Side-chain replacements in a minibinder against a DinB-like protein

The target is a DinB-like domain-containing protein from a Chloroflexota bacterium.

Target sequence: MNAVDVLMYGQREIESRIGRLRADDWVAIALGVWTTKDLVGHLGAFEARFADVLATFVGEPTVTDLLRVSPATFNDDQAAIRRDWPVDDVLSELRKAHERVMDFAARVAPDSWREVGTIPWYGPQYALDDLVAYTMYGHKREHAPQLQQVLERSGR

Starting binder sequence: GKEDEFDDFVDLVAKLVMAVLKSNNPDITEDDAIDIILDSDDVSKFYNEVLGVDDDEEYMTDEQKKEFRKKLKKNLPKYENLPKYI

Computed backbone of the complex, before any changes:
Amino acid sequence: MNAVDVLMYGQREIESRIGRLRADDWVAIALGVWTTKDLVGHLGAFEARFADVLATFVGEPTVTDLLRVSPATFNDDQAAIRRDWPVDDVLSELRKAHERVMDFAARVAPDSWREVGTIPWYGPQYALDDLVAYTMYGHKREHAPQLQQVLERSGR
Amino acid sequence: GKEDEFDDFVDLVAKLVMAVLKSNNPDITEDDAIDIILDSDDVSKFYNEVLGVDDDEEYMTDEQKKEFRKKLKKNLPKYENLPKYI
Repeated sequence: MNAVDVLMYGQREIESRIGRLRADDWVAIALGVWTTKDLVGHLGAFEARFADVLATFVGEPTVTDLLRVSPATFNDDQAAIRRDWPVDDVLSELRKAHERVMDFAARVAPDSWREVGTIPWYGPQYALDDLVAYTMYGHKREHAPQLQQVLERSGR
Repeated sequence: GKEDEFDDFVDLVAKLVMAVLKSNNPDITEDDAIDIILDSDDVSKFYNEVLGVDDDEEYMTDEQKKEFRKKLKKNLPKYENLPKYI
């Protein structure tokens, strides 16, 4: 099991639940004031940002401005941008970003995953696989139960 | 070598255990988090692959899980302070 496998496992955790959602579930509250659509859009923003992180590791251009957005306001700003998107556009962002993630991840040199200090804004003692474990996998593991609660409240 | 690959695998699994342990459930224990991760079919399958076992459907034995748990517990403190979200 490597970081590429972990990226796939994390996505599997949320996609298994997303696939069970019906149209009326998307407008239900999933987390605080966020609807299910807001929560999935939040996951899509994280995926798109991580695809751009990986792009920098494999010599490809970034395609978003997400690496230039302040971490302190990222969640609120990105939620506001996506709030009026159709569900299909929110899903498309998440899934296309995940395709980019998996394509680039297969091209990252094996030793690069564990090299510390390669992501300056993440810290000099942390590596790309730390970001994978905590910000990608752990983030999806934290939000998967919130999707599950929506499904349970809807009788799924 | 194979020993380095196994050490990298142990470190990665320890990070996943720590990610589960740092979840919003304050009642989850270290052993609970390890059980969640070690009960994953993917972890069992990869454990056998790293050891050179070709059977994709073979799971870790209880003794293998016990030995792996000891190694994970030894490595978990290394990751207590990693940032969860940025």

All structures and binding effects described here, however plausible, are computed predictions and not measurements.

1. The starting design is the first template, meaning the best binder so far, on which each variant is built. I86Q replaces its last residue, which rests against target Pro71 and Trp121 and makes a backbone hydrogen bond to Arg49. With I86Q, the predicted affinity of the binder for the target stays about where it was. Gln86 only grazes target Phe46, Arg49, Pro71 and Asn75, so the isoleucine's contacts probably contribute little. The template is unchanged.

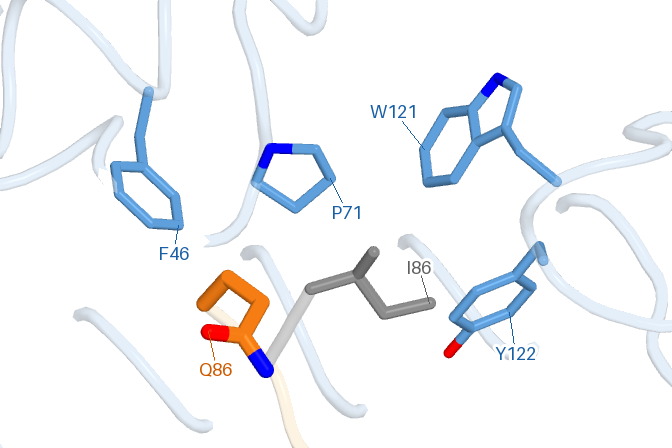
I86Q near target Phe46, Pro71, Trp121 and Tyr122, with the old side chain gray, the new one orange and target residues blue. Only one of the repeated predictions is pictured each time, with dashes for its possible hydrogen bonds; some don't hold up in repeat predictions, and the text doesn't count them.

2. Y85N replaces the neighboring loop residue, which lies against target Thr135, His139 and Glu142 and hydrogen-bonds to Glu142. The way I see it, Y85N is a non-event for predicted binding. Asn85 just brushes Thr135. Binder Lys15 and Pro83 gain contact with target Tyr134, while other contacts of binder Asp11 and Leu82 lapse. The tyrosine appears dispensable, perhaps because the tail can resettle. The template stays.

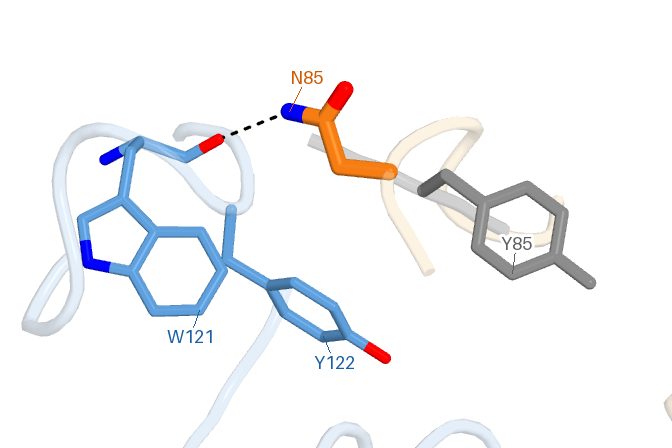
Y85N with target Trp121 and Tyr122, the old binder superimposed on the new pose.

3. F9L and F46L replace phenylalanines in the binder's first and third helices, both touching target Met1. Following these replacements, the binder is expected to hold the target about as tightly as the template does. Leu9 has only slight contact with target Asn2, while Leu46 meets Asn2, Asp5 and Tyr9. Binder Lys45 and Glu49 come near like charges on target Arg12 and Asp5, so new packing may be offset by repulsion. Neither replacement is kept.

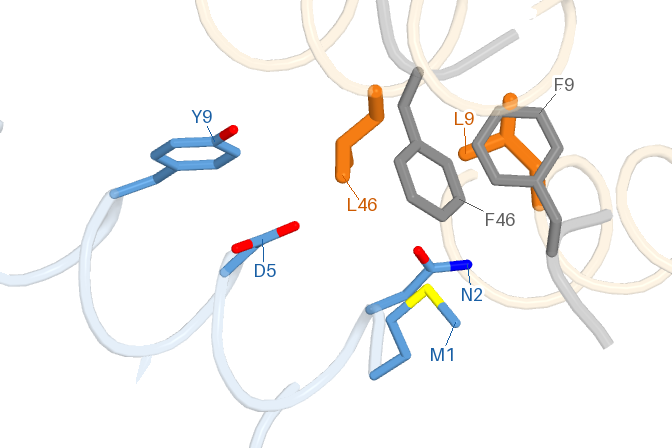
F9L and F46L with target Met1, Asn2, Asp5 and Tyr9.

4. D11Y, L16E and F46Y come together. In the template, Asp11 forms a salt bridge with target Arg114, Leu16 nestles among target Met1, Val6, Ala133 and Tyr137, and binder Phe46 touches Met1. With these replacements, predicted affinity falls sharply, and no reliable bound arrangement emerges. I suspect Glu16, since burying a charge among largely nonpolar groups is costly, but this variant cannot separate the three. All are dropped.

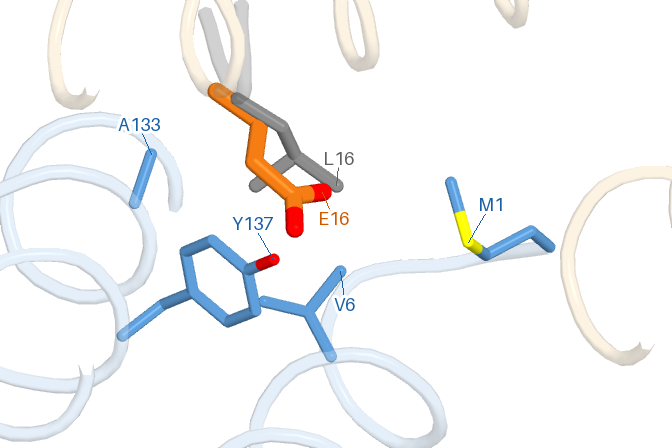
L16E among target Met1, Val6, Ala133 and Tyr137, the variant superimposed on the earlier design's pose.

5. L16H alone changes the leucine in that same nonpolar patch. As I read it, L16H is a large loss for predicted binding. The binder's placement becomes too uncertain to assign contacts. Histidine is flat and polar, and probably matches neither the shape nor the greasy character of the site that leucine fills. The template keeps Leu16.

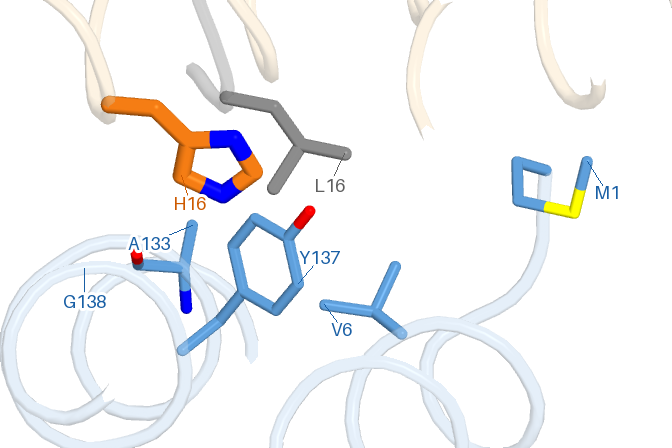
L16H with target Met1, Val6, Ala133, Tyr137 and Gly138.

6. F46L now comes alone, removing the binder ring that touches target Met1. Following F46L, the binder is predicted to bind less tightly, with no dependable model of the complex. The same replacement is tolerated beside F9L in variant 3, so its effect seems to depend on the surrounding side chains, though the contacts do not show how. It is not kept.

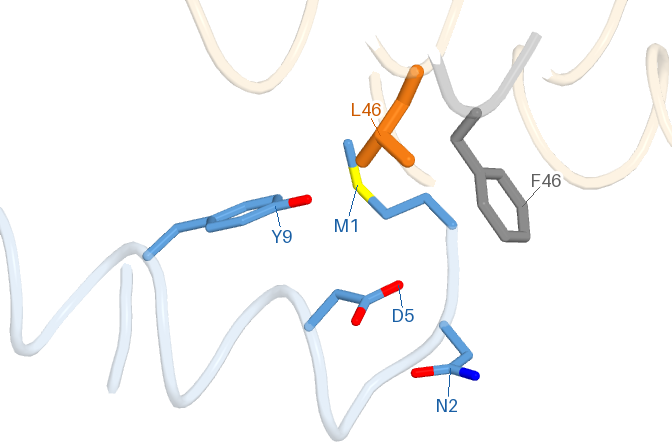
F46L with target Met1, Asn2, Asp5 and Tyr9.

7. D8Y replaces an aspartate in the first helix that forms a salt bridge with target Arg114. With D8Y, predicted affinity rises. Tyr8 lies against Arg114 and hydrogen-bonds to target Asp129, while binder Asp11 loses its own bridge to Arg114. An aromatic ring can cover much of an arginine side chain, and this, with the hydroxyl's bond, plausibly outweighs exposed ion pairs. This variant becomes the template.

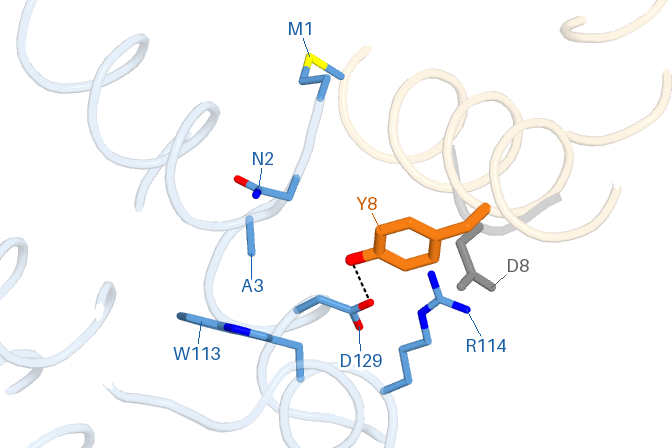
D8Y with target Met1, Asn2, Ala3, Trp113, Arg114 and Asp129.

8. S23F, N24E and D42E come together. In the first helix, Ser23 has no lasting contact with the target and Asn24 hydrogen-bonds to target Glu142. In the third, Asp42 touches target Tyr9 and pairs with Arg12. I read the set as a gain for predicted binding. Phe23 covers target Tyr134 and Gly138, where the absence of a side chain leaves room for a ring. Glu24 contacts target Pro145 and forms a salt bridge with Arg141. Glu42 keeps Tyr9 but shows no bridge to Arg12 in this model. The added packing and new ion pair are likely contributors, although no replacement can be credited alone. All three enter the template.

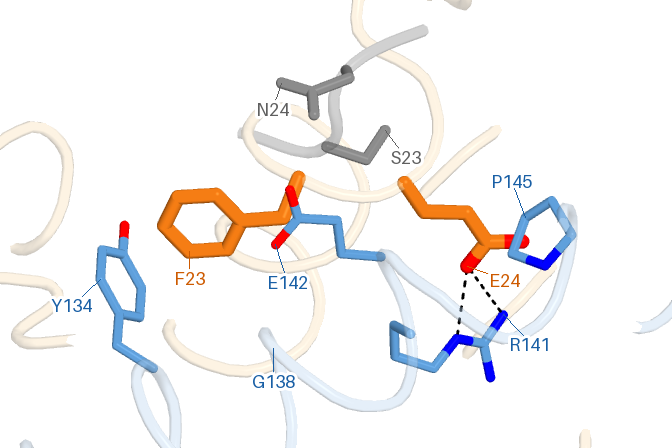
S23F and N24E with target Tyr134, Gly138, Arg141, Glu142 and Pro145, the old binder superimposed on the new pose.

9. K84S shortens a tail residue that now touches target His139 and forms a salt bridge with Glu142. Following K84S, the binder is expected to bind less tightly. Ser84 only skims target Tyr122. Binder Met18, Ala19 and Tyr79 lose contact with target Tyr134, while Lys15 and Pro83 gain it. The lost charge pair may matter, but so may this wider rearrangement. Lys84 stays.

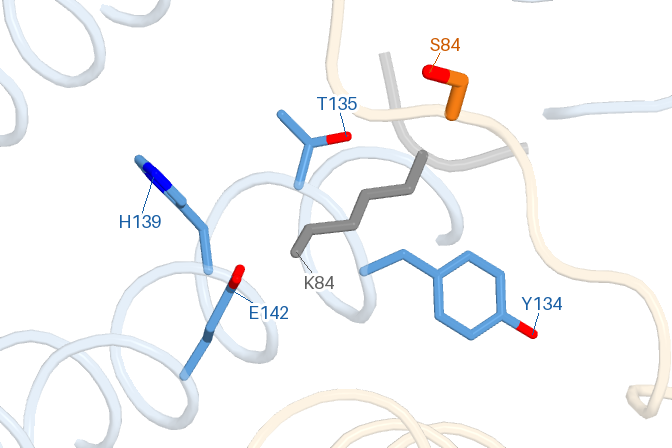
K84S with target Tyr134, Thr135, His139 and Glu142.

10. S44K and F46A both alter the third helix. Ser44 makes no consistent target contact, and Phe46 now touches target Met1, Asp5 and Tyr9. With the pair, computed affinity rises. Lys44 also stays off the target, and Ala46 retains only Met1. In the tail, Asn81 regains a backbone hydrogen bond to target Tyr126 and Lys84 leaves His139. The contacts do not readily explain the gain. Alanine might let the helices settle better, or lysine might stabilize an acidic binder. Both are carried forward.

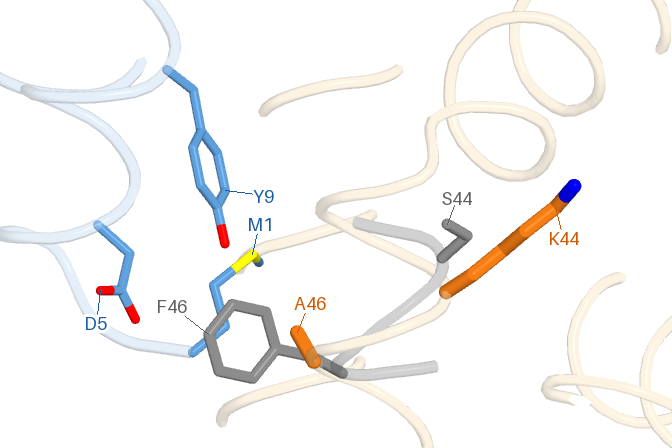
S44K and F46A with target Met1, Asp5 and Tyr9.

11. Y8N, L16Y and K84L come together. Tyr8 engages target Arg114 and Asp129, Leu16 touches Met1, Val6 and Tyr137, and Lys84 pairs with Glu142 and makes a backbone hydrogen bond to Thr135. To my eye, the combination is a heavy loss for predicted binding. No trustworthy complex is obtained. Tyr16 may crowd the leucine's site, but losing the ring at 8 or the charge at 84 could also contribute. The template stands.

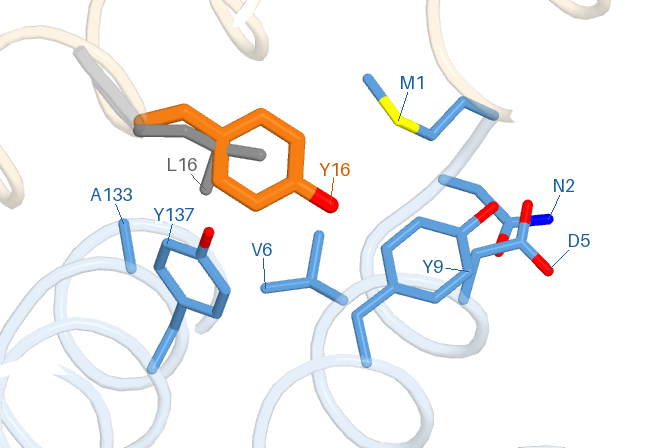
L16Y with target Met1, Asn2, Asp5, Val6, Tyr9, Ala133 and Tyr137.

12. Y8F, L16F and E24P all alter the first helix. Tyr8 and Leu16 have the contacts just described, and Glu24 touches target Pro145 and pairs with Arg141. Following these replacements, the binder is predicted to bind far less tightly, and its position is unresolved. Phe8 lacks the hydroxyl for Asp129, and Pro24 removes a charge and may distort the helix. Phe16 is nonpolar, so any harm from it probably reflects shape or bulk. The causes cannot be separated, and none of the replacements is kept.

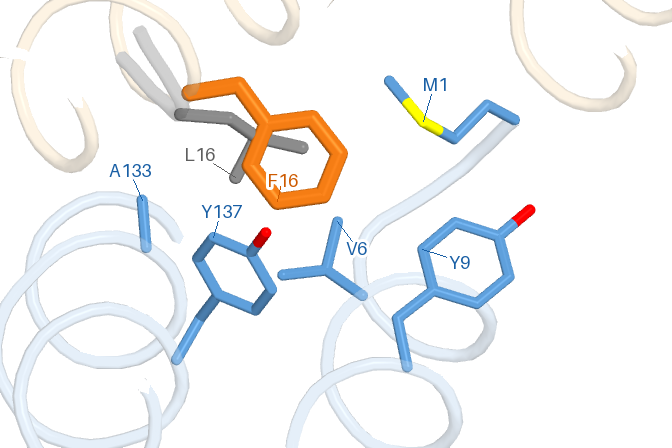
L16F with target Met1, Val6, Tyr9, Ala133 and Tyr137.

13. D11Q neutralizes a first-helix aspartate that no longer has a regular partner on the target. With D11Q, predicted affinity rises. Gln11 has no such partner either, but binder Val13, Leu16 and Pro83 gain contact with target Met1, Ala133 and Tyr134, respectively. Some tail contacts lapse, including the Lys84 salt bridge. The effect seems indirect: glutamine favors a helix more than aspartate does, and removes negative charge from the helix that meets target Asp129 and Asp130. This variant becomes the template.

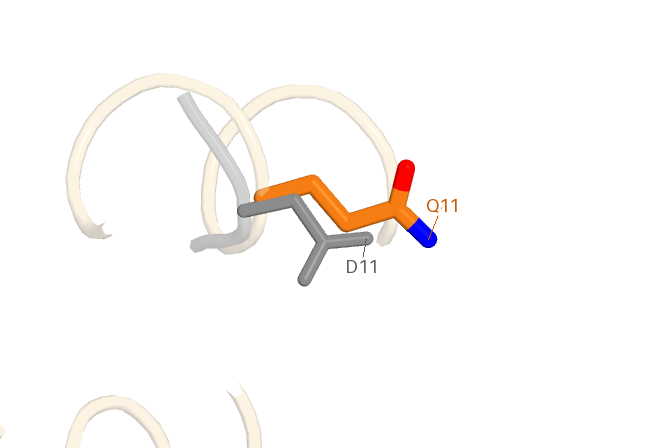
D11Q, with no target residue near enough to be drawn.

14. F23K replaces the binder ring covering target Tyr134 and Gly138. The way I see it, F23K is a loss for predicted binding. Lys23 reaches Gly138 and Glu142 but forms no salt bridge and gives up Tyr134. Nearby contacts shift, and binder Val13 leaves target Met1. A flexible, charged chain probably covers this patch less well than a ring. Phe23 stays.

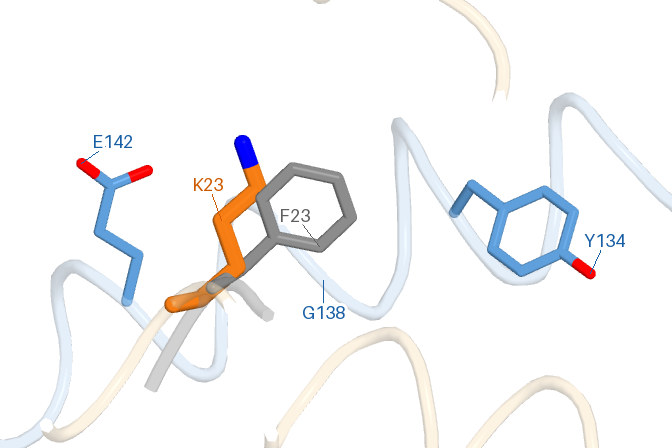
F23K with target Tyr134, Gly138 and Glu142.

15. I86Y replaces the terminal isoleucine, which now only grazes target Phe46. Following I86Y, the binder is expected to bind about as tightly as the template. Tyr86 makes a hydrogen bond to target Arg49 through its backbone, which needs no particular side chain. As in variant 1, this position seems to matter little. The template is unchanged.

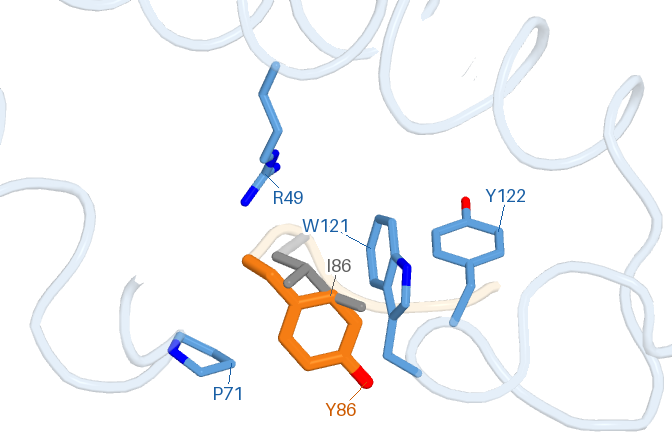
I86Y with target Arg49, Pro71, Trp121 and Tyr122.

The best design is variant 13, carrying D8Y, D11Q, S23F, N24E, D42E, S44K and F46A. Its predicted binding is far better than that of the starting design, and its interface is modelled with confidence.

Final binder sequence: GKEDEFDYFVQLVAKLVMAVLKFENPDITEDDAIDIILDSDEVKKAYNEVLGVDDDEEYMTDEQKKEFRKKLKKNLPKYENLPKYI

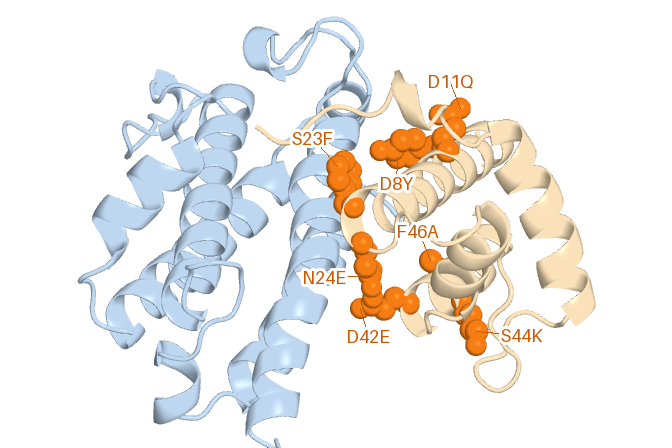
The whole final complex, with the target pale blue, the binder pale orange and side chains that differ from the start as orange spheres.

For this target, the predictions favor an interface carried mainly by the binder's first helix. Its nonpolar center is Leu16, against target Val6, Ala133 and Tyr137, supported by Phe9, Leu12 and Val13 around target Met1. On either side, they favor rings: tyrosine at 8 for target Arg114 and Asp129, and phenylalanine at 23 over Tyr134 and Gly138. Complementary charges complete the model, with binder Lys15 pairing with target Asp129 and Asp130, Glu24 with Arg141, and Glu42 with Arg12, though none is tested alone.

Neutral glutamine is preferred to aspartate at binder position 11, and Ala46 is favored in combination with Lys44. In the tail, Asn81 to Pro83 lie along target Tyr122, Tyr126 and Tyr134, while positions 85 and 86 tolerate the changes tried. The predictions argue against lysine at 23, serine at 84, and leucine at 46 on its own. Above all, they favor keeping Leu16, since every variant with a charged, polar or aromatic residue there is predicted to bind far worse, although only histidine is tried in isolation.